User: Which surface of (R)-specific enoyl-CoA hydratase does this 65-residue minibinder cover?

Target: MSEANKVHELRFDDIKVGYTAFLEHCISDQDTAAFAKVSGDYNPLHVDDTYASSTPFGERIVHGMLLGAFVSQLIGMQLPGRFALILKETLEFRKPVHIGDSILVEGTVSRTSSATKIIEVDIKISVQDVSVADGSVLVQVLK

Starting binder: GWTQEDLPFYVEIITIAVNMAKAEYGLSPKESREAAMKLLEKVVKDDGVDAEMAEKIKKRLEKIF

Model: It covers a patch of strands, where the target's hydrophobic L87, I118 and L138 lie among charged K88, R111 and E120, and the S114–T116 loop that follows S113. Binder helix 1 lies mainly on the strands, and helix 2 meets the loop. All structures and binding effects here are inferred by computation, not observed. Residues numbered 85 and above are the target's, and the rest are the binder's.

User: True or false: with E5W, D6Y, F9Q and K42I, predicted binding falls below that of the starting template.

Model: True, far below, so the template, the best design so far, is unchanged. No reliable pose emerges, so the new contacts are unknown. In helix 1, E5 and D6 form salt bridges with target R111, while F9 rests across the strands. Losing both charges and the ring plausibly hurts, though no edit is isolated.

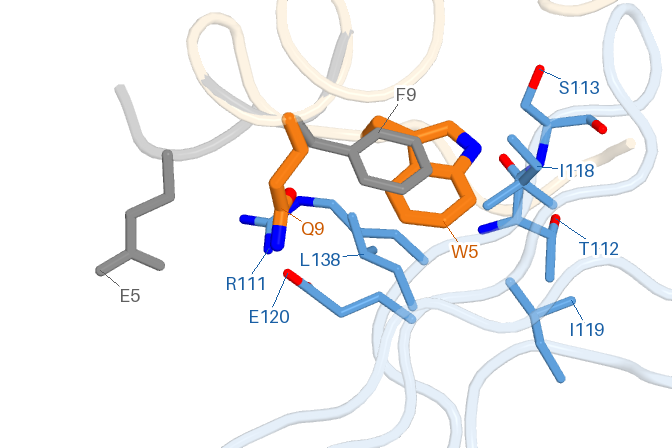
E5W and F9Q overlaid on the earlier pose near R111 and L138, with old side chains gray, new ones orange and target residues blue. Each close-up shows one of several predicted models, with close polar atoms joined by dashes; the text goes by what most predictions agree on, which may be fewer bonds.

User: Do E5K, E12D, I13A and A17T, all in helix 1, make the binder less effective?

Model: No, it is predicted to be more effective, and becomes the template. D12 keeps the salt bridge to target K88, while A13 still meets T116 and I118 but leaves L138. K5 gives up a salt bridge to R111, and T17 only grazes the target. F9 now reaches I118 and T3 hydrogen-bonds to R111, so the shorter side chains at 12 and 13 may let the helix settle better.

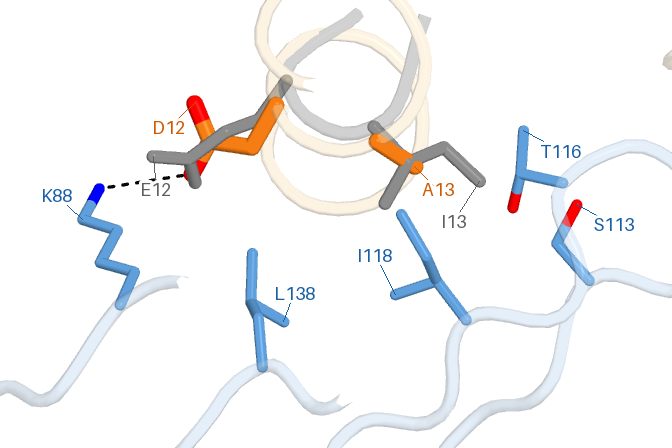
I13A and E12D beside target K88, T116, I118 and L138.

User: With W2F and Y10F, would you expect a stronger or weaker binder?

Model: Stronger, by prediction, and both edits join the template. Position 2, in a loop, has no lasting target contact either way, and position 10 only brushes S113 after losing its hydroxyl. A backbone hydrogen bond between K5 and target R111 replaces the bond from T3, but the contacts do not clearly explain the gain.

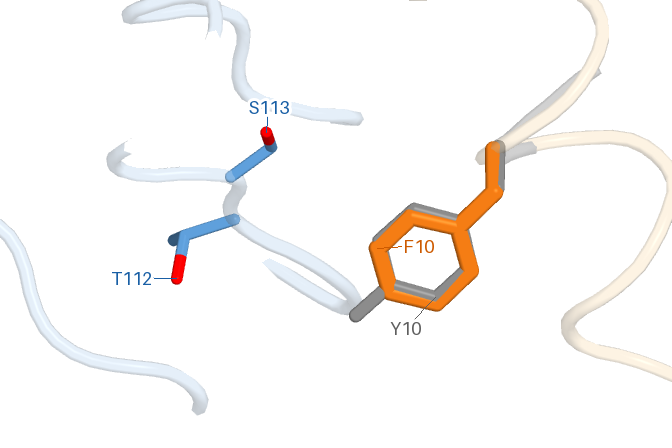
Y10F near target T112 and S113.

User: True or false: with F9W, A13N, I16V and K42H, the design is expected to bind less well than this template.

Model: True, much less well in the prediction, so the template stays. W9 loses target I118, N13 loses T116, and H42 gives up lysine's hydrogen bond to the A115 backbone. V16 still meets L87. A larger ring and a polar neighbor may fit poorly around hydrophobic I118.

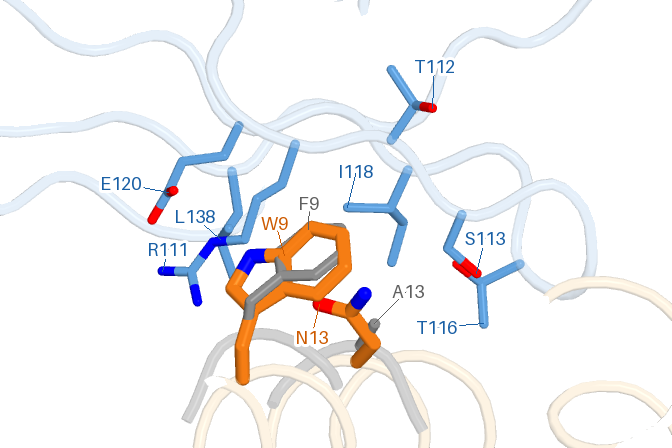
F9W and A13N against target R111, T116, I118 and L138.

User: Do D46A and D47L in helix 2 render binding less effective?

Model: Yes, predicted binding drops steeply. D47 hydrogen-bonds to target S113 and the S114 backbone, which leucine's side chain cannot do. A46 only skims S114, and K42 and V43 no longer nestle against A115. The acidic pair probably helps hold helix 2 on the loop.

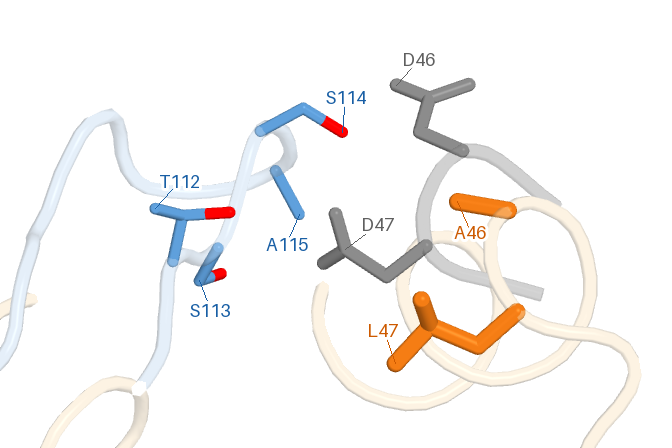
D47L and D46A beside target S113, S114 and A115.

User: Would you call a binder with D6E and D47E stronger or weaker?

Model: Far weaker, as modelled. E6 keeps the R111 salt bridge and E47 still hydrogen-bonds to the loop, but K5 loses its backbone bond with R111 and D46 leaves A115. Longer side chains may disturb the spacing, though these changes hardly account for so large a drop.

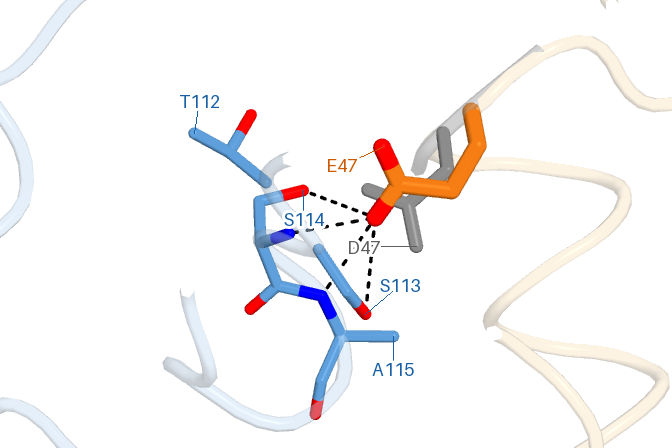
D47E beside target S113, S114 and A115.

User: True or false: with F9R, I16L, L39K and D46S, predicted binding no longer matches the template's.

Model: True, its expected binding is much poorer. In the template, F9, I16 and L39 cover target I118, L87 and T116, respectively. The variant cannot be placed reliably, but charges at 9 and 39 would plausibly be costly to bury.

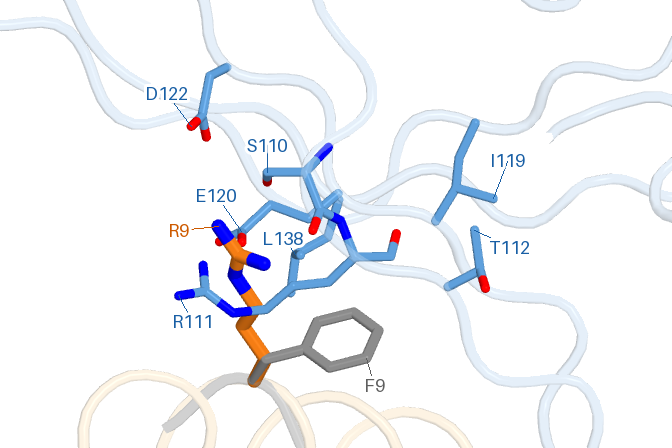
F9R overlaid on the earlier pose near target R111, E120 and L138.

User: Do F9I, F10V, D12E and L39K make it less effective?

Model: Yes, far less in the prediction, and its pose is uncertain. Glutamate at 12 already pairs with target K88 in the starting design, so suspicion falls more on the lost aromatic rings or on the charge replacing L39 beside T116.

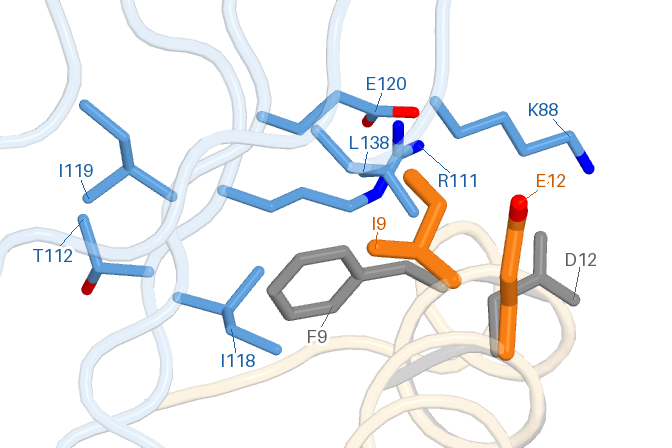
F9I and D12E overlaid on the earlier pose near target K88, R111 and L138.

User: If a round makes F10T and D46S, is the result stronger or weaker?

Model: Much weaker, as computed. T10 loses phenylalanine's light touch on target S113, and S46 trades contact with A115 for a hydrogen bond to S114. These modest shifts leave the drop largely unexplained, although F10 might support the binder's own fold.

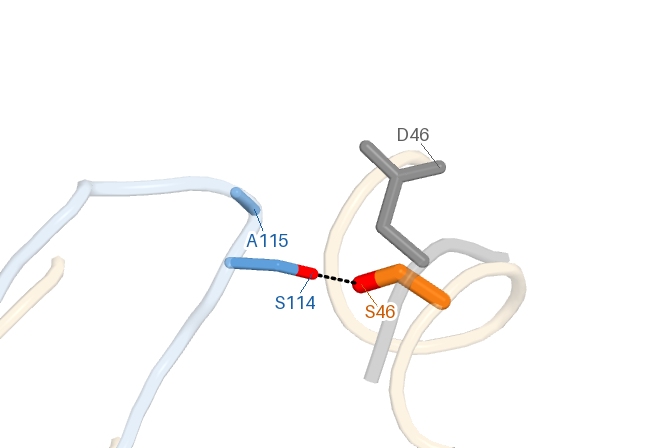
D46S beside target S114 and A115.

User: True or false: K5E, K42S, V43G and D46E weaken modelled binding.

Model: True, the predicted loss is large. E5 lacks the backbone bond with target R111, S42 and G43 scarcely reach A115, and L39 leaves T116. E46 gains a hydrogen bond to S114, which apparently cannot make up for looser packing around the loop.

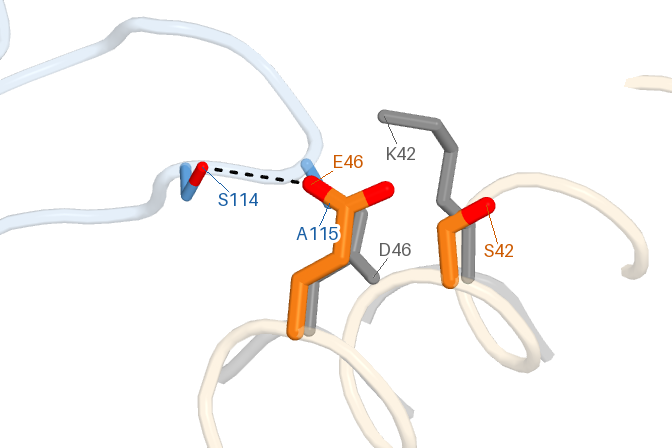
D46E and K42S beside target S114 and A115.

User: Do D6Y and F9Q alone render the binder less effective?

Model: Yes, modelled binding is far weaker, and the pose shifts. Y6 abandons target R111 for K88, E120 and L138, Q9 moves toward L87 and K88, and D12 loses its salt bridge. This suggests that D6 and F9, singly or together, set the position of helix 1.

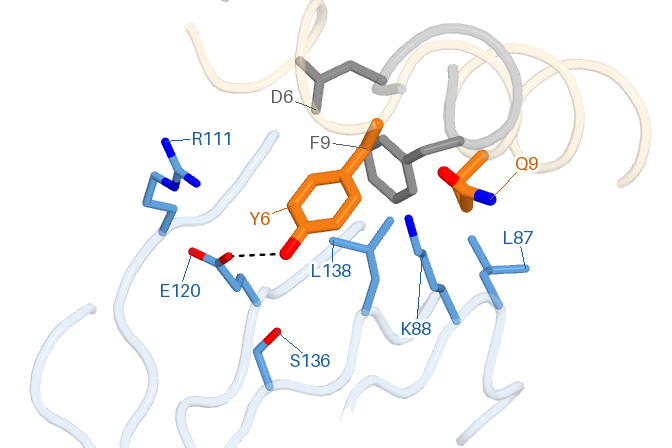
F9Q and D6Y near target L87, K88, E120 and L138, with the old binder overlaid on the new pose.

User: Stronger or weaker with A13T and V43F?

Model: Far weaker, by prediction. F43 still meets target A115, and T13 keeps I118 but loses T116. Meanwhile F9 loses I118 and D12 loses L138, so the added bulk may ease helix 1 away from the hydrophobic patch.

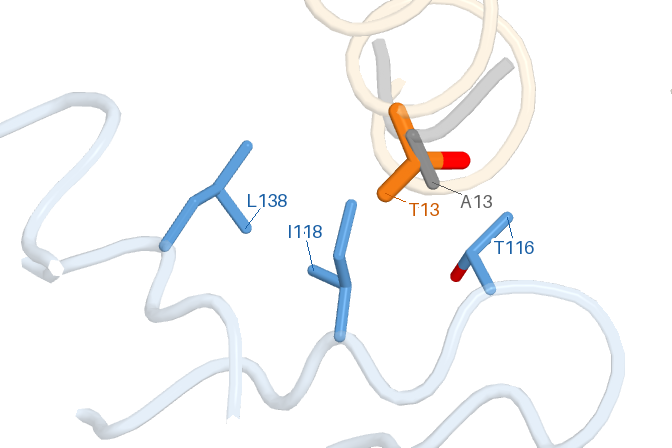
A13T beside target T116, I118 and L138.

User: True or false: D6N, L39P, K42R and V43L leave expected binding behind the template's.

Model: True, far behind in computed binding, with no dependable pose. N6 lacks the charge that pairs with target R111, and proline may distort helix 2 where L39 meets T116. Any effect of the edits at 42 and 43, which normally flank A115, cannot be separated out.

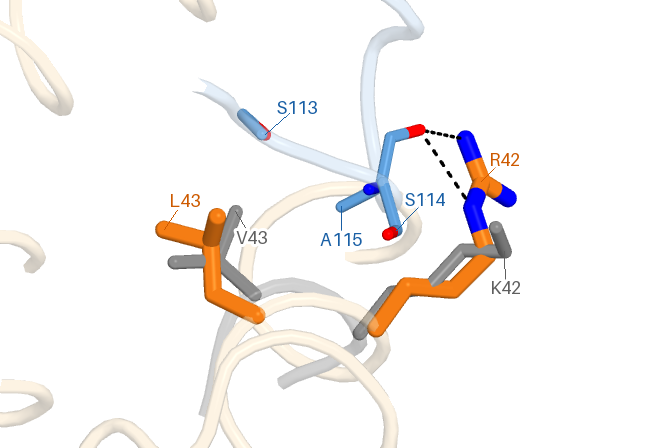
K42R and V43L near target S113, S114 and A115.

User: Do A13G and I14K make binding less effective?

Model: Yes, predicted binding falls sharply, and the placement is unresolved. Glycine removes the methyl group lying against target T116 and I118, and tends to loosen helices. I14 does not consistently touch the target, so lysine there may act through the binder's fold.

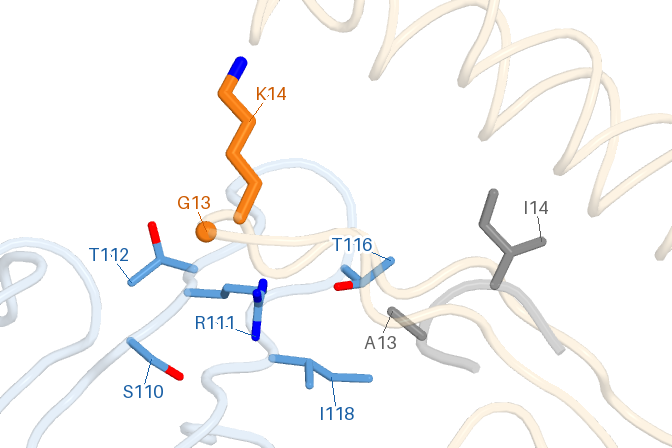
A13G and I14K overlaid on the earlier pose near target T116 and I118.

User: Would F9M and D46E give a stronger or weaker binder?

Model: A much weaker one is expected. M9 keeps target R111, T112, I118 and E120 but loses S113 and L138. E46 stays against A115 and adds a hydrogen bond to S114. Flexible methionine may cover the strands less well than a flat ring, though E46 could share the blame.

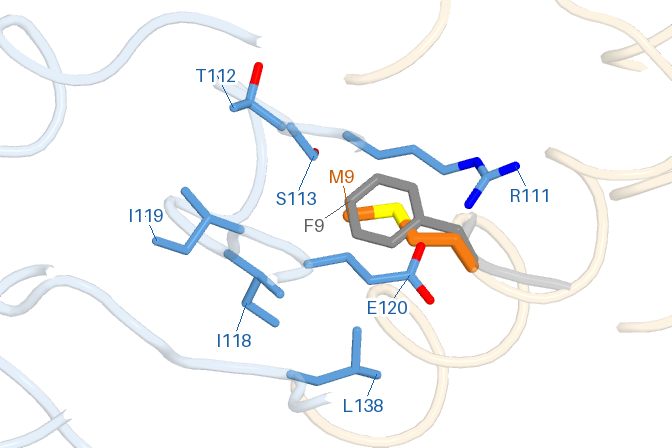
F9M near target R111, S113, I118 and L138.

User: True or false: with A13W and D47T, the design is no longer predicted to bind as well as the template.

Model: True, modelled binding is far poorer. Without a trustworthy pose the reasons are tentative: tryptophan may crowd target T116 and I118 where alanine fits, and threonine may not reproduce aspartate's hydrogen bonds to S113 and the S114 backbone.

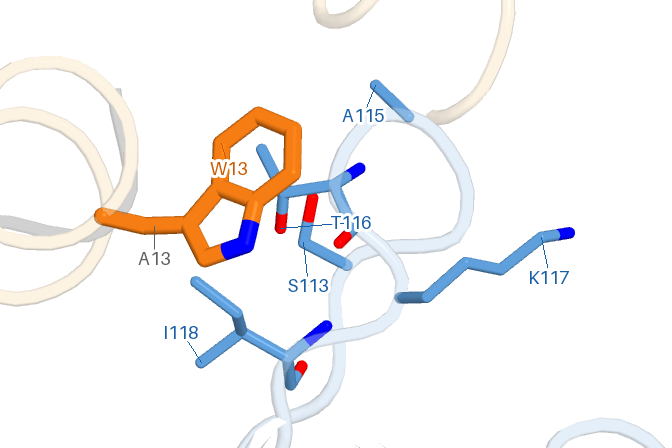
A13W overlaid on the earlier pose near target S113, T116 and I118.

User: Do D12F and A13L render the binder less effective?

Model: Yes, much less effective by prediction. F12 lies against target K88 and L138 but cannot form the salt bridge, and L13 keeps I118 while losing T116. F9 also loses S113, I118 and E120, suggesting that its bulkier neighbors push it out of place.

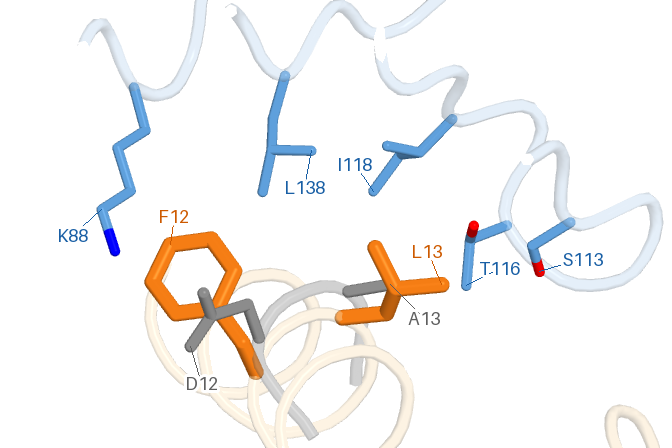
A13L and D12F beside target K88, T116, I118 and L138.

User: Which design is best overall, and what does this target want from a binder?

Model: The best predicted binder is the template from the third round, carrying W2F, E5K, Y10F, E12D, I13A and A17T. Its interface is modelled with confidence.

Final binder: GFTQKDLPFFVDAITITVNMAKAEYGLSPKESREAAMKLLEKVVKDDGVDAEMAEKIKKRLEKIF

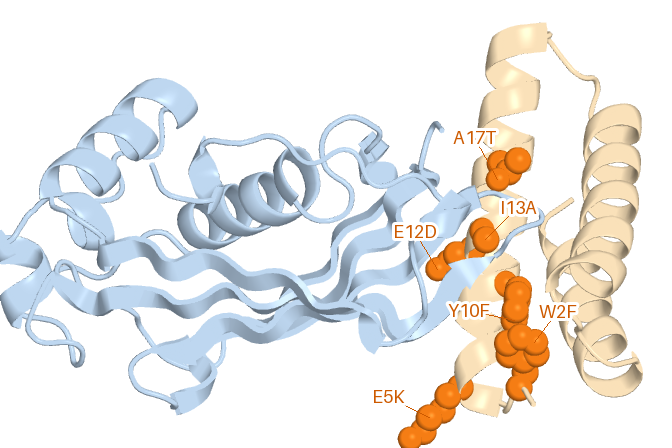
The whole final complex, with the target pale blue, the binder pale orange and side chains that differ from the start as orange spheres.

On helix 1, the predictions favor phenylalanine at 9, spanning the target's strands from R111 to L138, with aspartates at 6 and 12 pairing with R111 and K88. They favor a small alanine at 13 against T116 and I118, isoleucine at 16 on L87, and phenylalanine at 10, although it hardly meets the target. On helix 2, they favor leucine at 39 on T116, then K42, V43 and D46 around target A115, and a short aspartate at 47 to hydrogen-bond with S113 and the S114 backbone.

Because every round combines edits, the lessons for single positions are inferences. Still, the predictions argue against replacing F9, putting bulk or glycine at 13, placing charge or proline at 39, and removing or lengthening the acidic side chains at 6, 12, 46 and 47.